Nanobody substitutions against Spiroplasma YlxQ

The target is YlxQ, a putative ribosomal protein from Spiroplasma. The site spans the face of one helix, the loop and strand that follow it, and part of the C-terminal helix.

Target sequence: MLQQKGYSYLGLAKKAGKLVTGALLLTAIKQQKIFLVLNSIDGGATQAKKYEQKCFYYHIPYFKCLEPTLTQQALGTDNVKTLGISDRHLAQSLLTLLTNQEE

Starting nanobody: QVQLVESGGGLVQAGGSLRLSCAASGFTGTIKIMGWYRQAPGKQRELVAAIYDDGSTYYADFVKGRFTISRGNAKNTVYLQMNSLSVEDTAVYYCATFLSRGRGQLKRMYWGQGTQVTVSS

Predicted starting complex, target first:
């Protein structure tokens, strides 16, 4: 589960134009522009498997961690199921946070 | 610590066969994805085949039905049966998996050290 500080980073990524969602995400992954993928905890199994397989293919860290309500609050949009971070430094900051949570 | 140990590489004549093996250790829980990548000199590492926990598989287009990926009974071992080998298959083959450490759900790549496959004409 992503902590409150993580949702602040997501808000910053969106403001900086470094957050990719929706139909553009798969294209951005294939173009190697994505450095971290986050998925919603309520995402469907088919969608989750699709992105997990792409992240395996492109060597992208993957985390099923997004709480739908907190994500909506952070991004101001409904029903974001999967997002990608297109800035290497912001992705690394989030990875550091997530790694500390796991130990 | 997660470790992947490959074996089964070597020198083989074109048209021949090899069977690669990889065993994973140092993890908790269930491995959902295991696969094989290869890297030829001067080229980028590319996915060859993958197998998932539900038994489904992926093969790169260049495999053309020649290779078969499978899992062992313990589910922490993966095999790549390679038939009808050609010189173009010469590469270092890496076992790979996509795992979370500990109780988290952050998944990352883990790689073996690689095993050389050399196909002579």
């Amino acid at each position: 589960m992503l902590q409150q500080k993580g949702y602040s980073y997501l808000g910053l990524a969106k403001k900086a134009g470094k957050l990719v969602t929706g139909a553009l995400l798969l294209t951005a992954i294939k173009q190697q522009k994505i450095f971290l993928v986050l998925n919603s905890i309520d995402g469907g199994a088919t969608q989750a498997k699709k992105y997990e397989q792409k992240c395996f293919y492109y060597h992208i860290p993957y985390f099923k961690c997004l709480e739908p309500t907190l994500t909506q609050q952070a991004l101001g949009t409904d029903n974001v199921k999967t997002l990608g971070i297109s800035d290497r430094h912001l992705a690394q900051s989030l990875l550091t946070l997530l790694t500390n949570q796991e130990e | 610590q997660v470790q992947l140990v490959e074996s089964g590489g070597g020198l083989v004549q074109a048209g021949g066969s090899l069977r690669l093996s990889c065993a994973a250790s140092g993890f908790t829980g269930t491995i959902k994805i295991m696969g094989w990548y290869r890297q030829a000199p001067g080229k980028q590492r590319e996915l060859v085949a993958a197998i998932y926990d539900d038994g489904s598989t992926y093969y790169a287009d260049f495999v053309k039905g020649r290779f078969t990926i499978s899992r062992g009974n313990a589910k922490n071992t993966v095999y790549l049966q390679m038939n009808s080998l050609s010189v173009e298959d010469t590469a270092v083959y890496y076992c790979a998996t996509f795992l979370s450490r500990g109780r988290g759900q952050l998944k990352r790549m883990y790689w073996g050290q690689g095993t050389q496959v050399t196909v002579s004409s």

All structures and outcomes here are computed predictions, with no experimental check. Numbering is sequential along each chain, not by an antibody scheme, and residues belong to the nanobody unless marked as the target's.

In the starting model, I33, Y37, A96, F98 and M109 surround target F56, while CDR3 residues 105 to 108 reach the target's strand and C-terminal helix. Each step is made on, and compared with, the best design so far, called the reference.

Step 1. A96D, at the base of CDR3, is predicted to be deleterious. Alanine rests against target F56, whereas the aspartate variant cannot be placed reliably. Burying a charge beside that aromatic ring is the likely cost, and alanine stays.

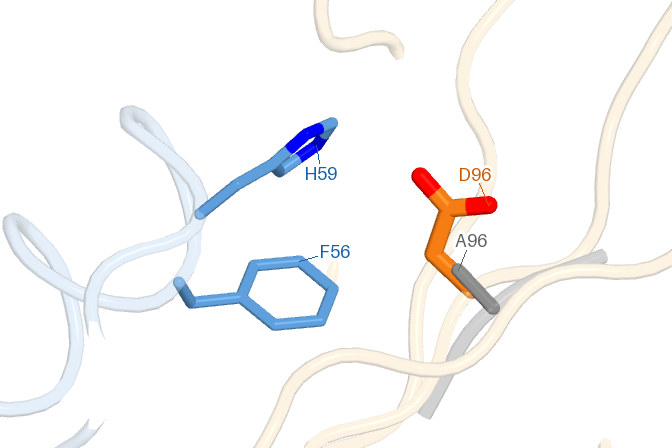
A96D beside target F56 and H59, with the old side chain in gray, the new one in orange and target residues in blue. Throughout, dashed lines are the polar contacts of just the one model drawn; the discussion ignores those that don't recur across predictions.

Step 2. Y52T in CDR2 is predicted to be neutral. Threonine touches target Q53 as tyrosine does, suggesting that this contact needs no ring. Elsewhere, L106 gains packing against target E102 and I33 loses target E52. The reference is unchanged.

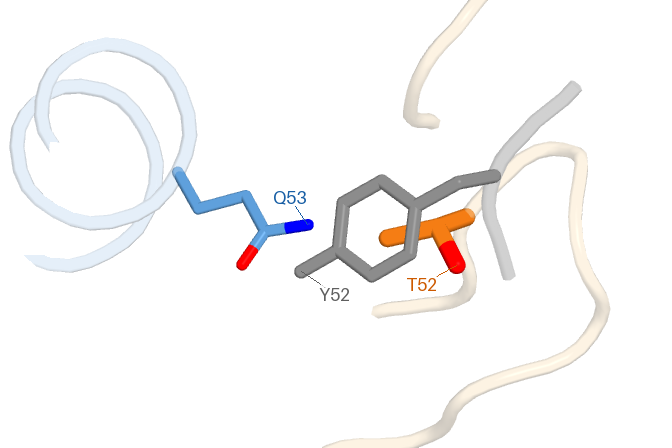
Y52T next to target Q53.

Step 3. With F98W in CDR3, the nanobody is expected to be a weaker binder. Phenylalanine fits among target E52, C55, F56 and Y62, and tryptophan leaves the binding mode uncertain. The indole may be too large for that space, and it is not kept.

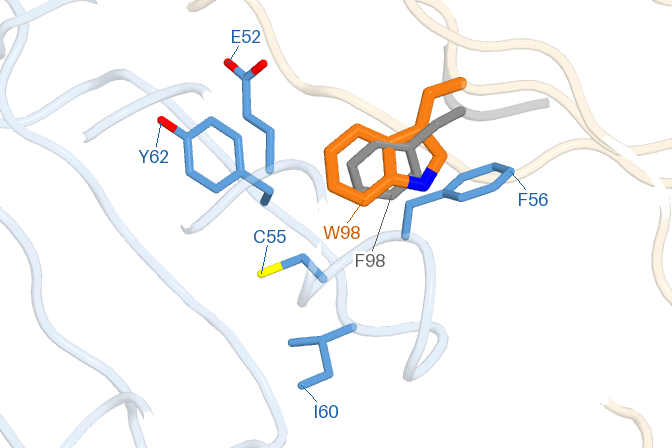
F98W among target E52, C55, F56, I60 and Y62.

Step 4. Q105G in CDR3 is predicted to be highly beneficial. Glutamine lies against target F63 and makes a backbone hydrogen bond to target E102, while glycine only grazes target Y62 and F63. Nearby, R108 gains a salt bridge to target E102, and L106 reaches target L98 but loses its backbone hydrogen bond to target E102. Glycine's flexibility may let the loop settle more favorably. This variant becomes the reference.

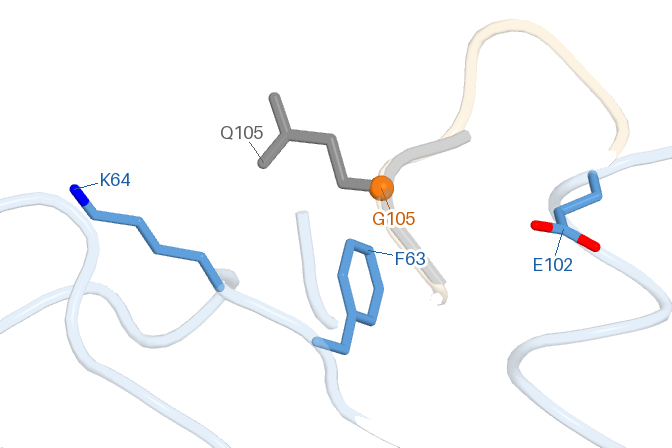
Q105G with target F63, K64 and E102.

Step 5. F98W, now on the G105 background, is predicted to be strongly deleterious. Here phenylalanine contacts target I60 as well as its earlier partners, and tryptophan again gives no dependable complex. The altered loop apparently makes no room for a larger ring, so F98 remains.

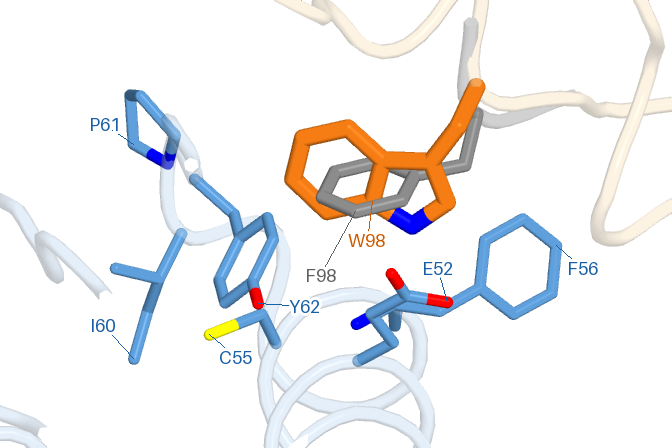
F98W among target E52, C55, F56, I60, P61 and Y62.

Step 6. M109N, late in CDR3, is expected to give a stronger binder. Methionine leans on target F56 and H59. Asparagine keeps the histidine contact and hydrogen-bonds to the backbone of target F56, while F98 loses target I60. An amide plausibly suits this helix end, where backbone groups often lack partners. The substitution is carried forward.

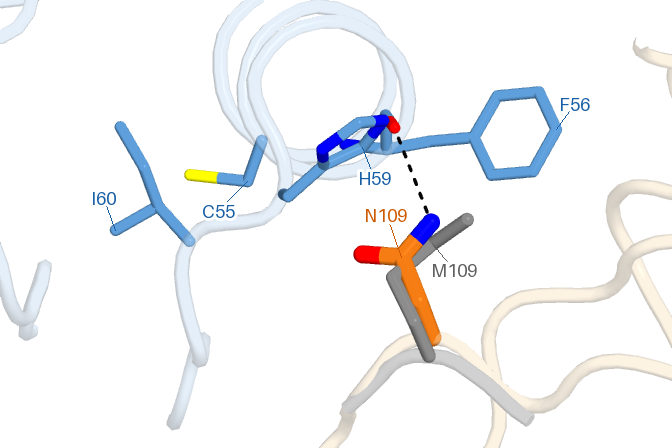
M109N near target C55, F56, H59 and I60.

Step 7. The Y58F+G105V variant is expected to be a much weaker binder. In the reference, Y58 in CDR2 only brushes target Y57, as G105 does target Y62, F63 and E102. The variant has no reliable pose and is dropped. Branched valine may restrict a loop shape that glycine allows, but neither substitution is tested alone.

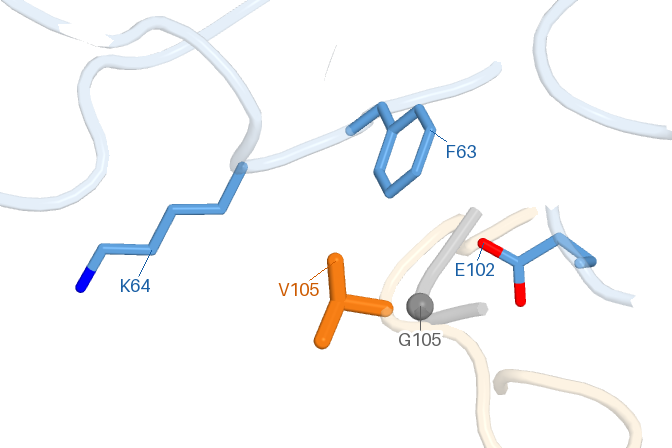
G105V with target F63, K64 and E102.

Step 8. L106F in CDR3 is predicted to be highly deleterious. Leucine sits against target F63, L95, L98 and E102. Phenylalanine retains these and adds target P61 and Y62, while R108 loses its hydrogen bond to target T99. The contacts do not readily explain so large a drop, though the ring may fit the patch less comfortably. Leucine stays.

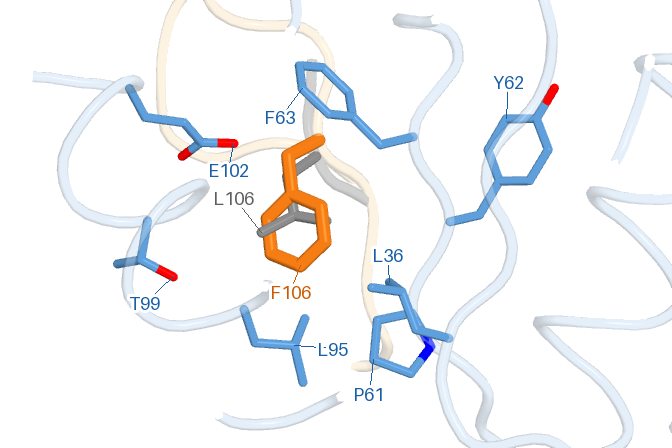
L106F amid target L36, P61, Y62, F63, L95, T99 and E102.

Step 9. A much weaker binder is expected from D54I in CDR2. Aspartate forms a salt bridge with target K49, whereas isoleucine finds no lasting partner. The pose shifts: R45 meets target H59 and K107 pairs with the backbone of target K64, but F98 leaves target C55 and F56, and Y37 loses its hydrogen bond to target Y57. The charge pair probably helps orient the nanobody, and D54 is retained.

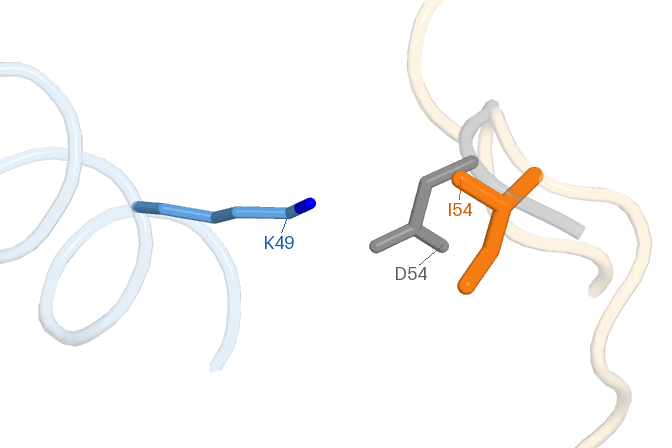
D54I beside target K49.

Step 10. S100I+R101Q in CDR3 is predicted to be strongly deleterious. S100 hydrogen-bonds to target E102, R101 has no persistent contact, and the variant cannot be positioned with confidence. Losing the hydroxyl, losing the charge or reshaping the loop could each be responsible. Neither substitution is kept.

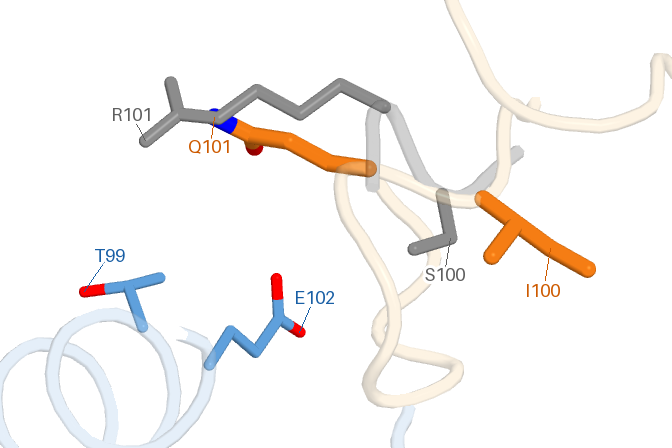
S100I+R101Q with target T99 and E102.

Step 11. K32L+G102R is predicted to be beneficial. In CDR1, leucine packs against target E52, which lysine only skims. In CDR3, where glycine has no stable contact, arginine lies along target E102 and hydrogen-bonds to its backbone. K107, R108 and N109 also gain packing with target Y62, P61 and F56 respectively, although R108 loses its bond to target T99. Either substitution could account for the gain, and both enter the reference.

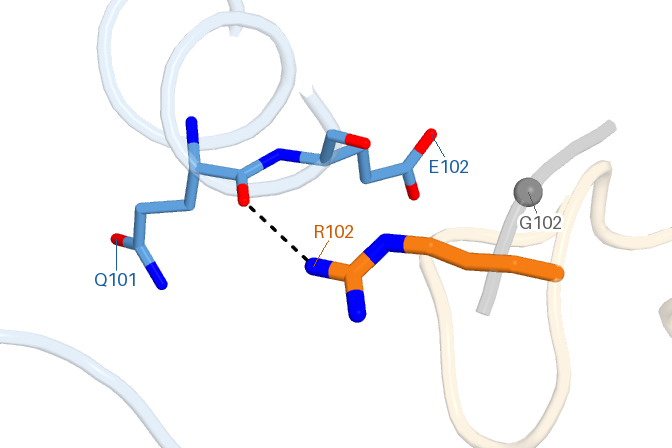
G102R beside target Q101 and E102.

Step 12. With D54T+K107H, the nanobody is expected to be a far weaker binder. D54 supplies the salt bridge to target K49, and K107 both rests on target Y62 and pairs with its backbone. The variant yields no trustworthy pose and is discarded. Loss of the salt bridge would agree with step 9, but histidine may contribute too.

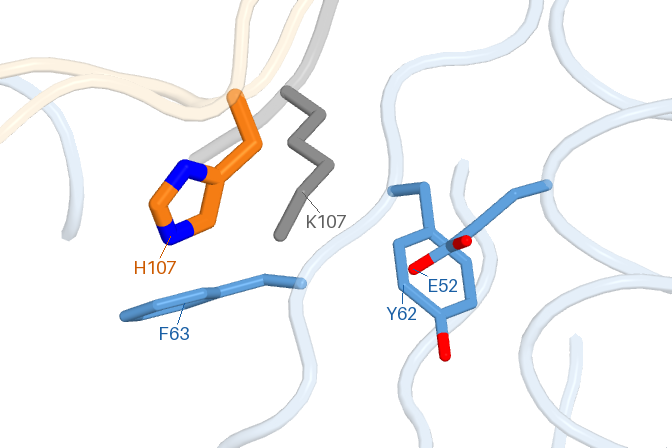
K107H with target E52, Y62 and F63, the variant overlaid on the earlier design's pose.

Step 13. L106G is predicted to be severely deleterious. Leucine in this reference touches target F63 and L95 and makes a backbone hydrogen bond to target E102. Glycine holds no consistent contact, and R108 loses target P61. This hydrophobic patch seems to need a side chain to cover it, and the reference stands.

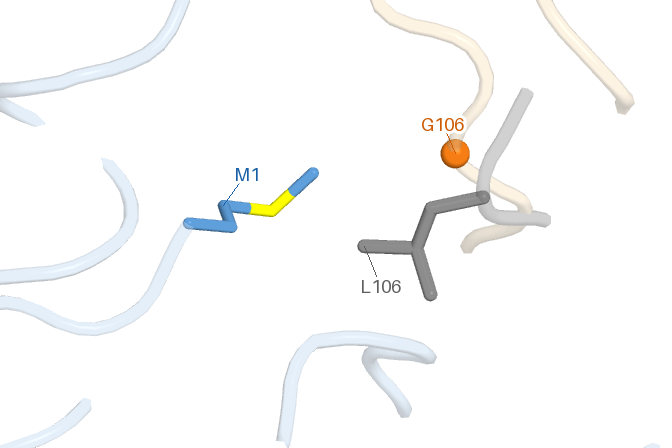
L106G with target M1, the old binder overlaid on the new pose.

Step 14. L106Y is expected to make a much weaker binder. Leucine's fit against target F63 and L95 gives way to an uncertain complex, and tyrosine is rejected. Taken with phenylalanine and glycine, this suggests a preference for a medium-sized aliphatic side chain.

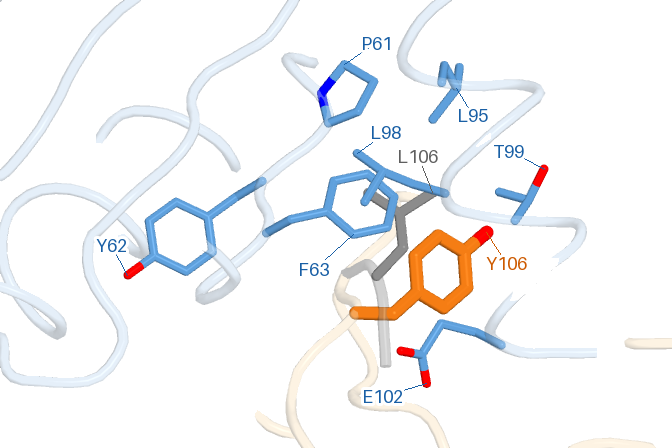
L106Y among target P61, Y62, F63, L95, L98, T99 and E102.

Step 15. The pair R102K+N109L is predicted to be highly deleterious. Lysine reproduces arginine's contacts with target E102. Leucine touches target F56 and H59 but lacks asparagine's hydrogen bond to the target backbone. Y37 gains a hydrogen bond to target H59, while I33 loses target Q53 and F98 loses target E52. Step 6 makes the missing amide a reasonable suspect, though the two effects are not separated. Neither is carried forward.

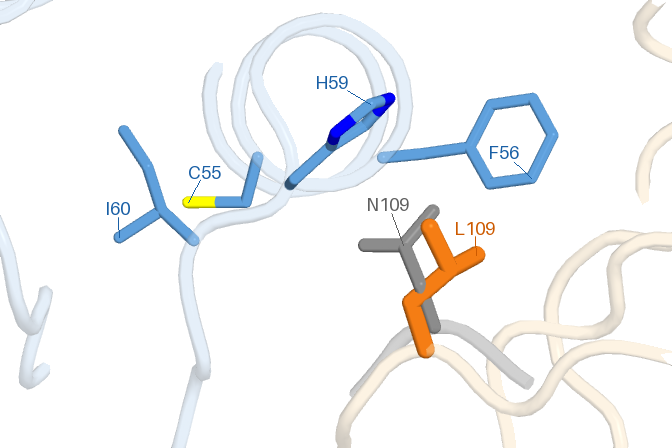
N109L near target C55, F56, H59 and I60.

Step 16. I33N in CDR1 is expected to yield a weaker binder. Isoleucine contacts target Q53 and F56, and asparagine keeps only the latter. L47 also loses target F56, and K107 its packing with target Y62. A polar amide is probably a poorer neighbor for the ring at this position, so isoleucine stays.

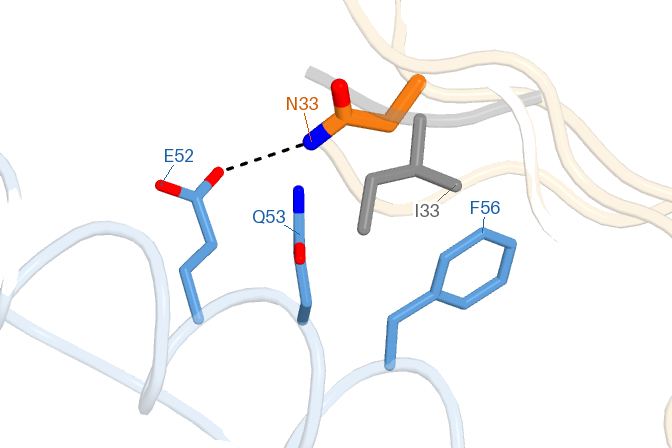
I33N with target E52, Q53 and F56.

The best design overall is the one from step 11, K32L+G102R+Q105G+M109N. It has a confidently modelled interface and is expected to be a much stronger binder than the starting nanobody.

Final sequence: QVQLVESGGGLVQAGGSLRLSCAASGFTGTILIMGWYRQAPGKQRELVAAIYDDGSTYYADFVKGRFTISRGNAKNTVYLQMNSLSVEDTAVYYCATFLSRRRGGLKRNYWGQGTQVTVSS

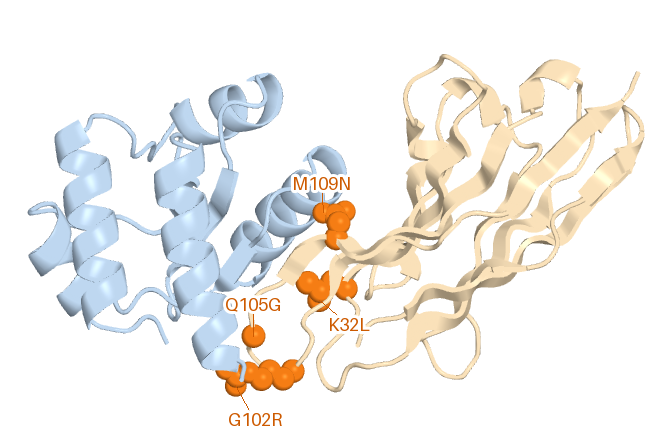
The final complex, with the target in pale blue, the nanobody in pale orange and side chains that differ from the start as orange spheres.

For this target, the predictions favor a largely nonpolar enclosure around target F56, built from I33, Y37, L47, A50, A96 and F98. They prefer isoleucine at 33, alanine at 96 and phenylalanine at 98, with leucine at 106 covering a second patch at target F63 and L95. Around these, the favored design has polar anchors: D54 opposite target K49, N109 at the backbone of target F56, and the K107 backbone paired with target Y62. Glycine is favored at 105, L32 and R102 are supported only as a pair, and position 52 accepts tyrosine or threonine.

The predictions argue against aspartate at 96, asparagine at 33, tryptophan at 98, glycine or an aromatic ring at 106, and removing the acid at 54. They also caution against chasing extra contacts: F106 touches more of the target than leucine and is strongly disfavored, while G105 touches less than glutamine and is strongly favored.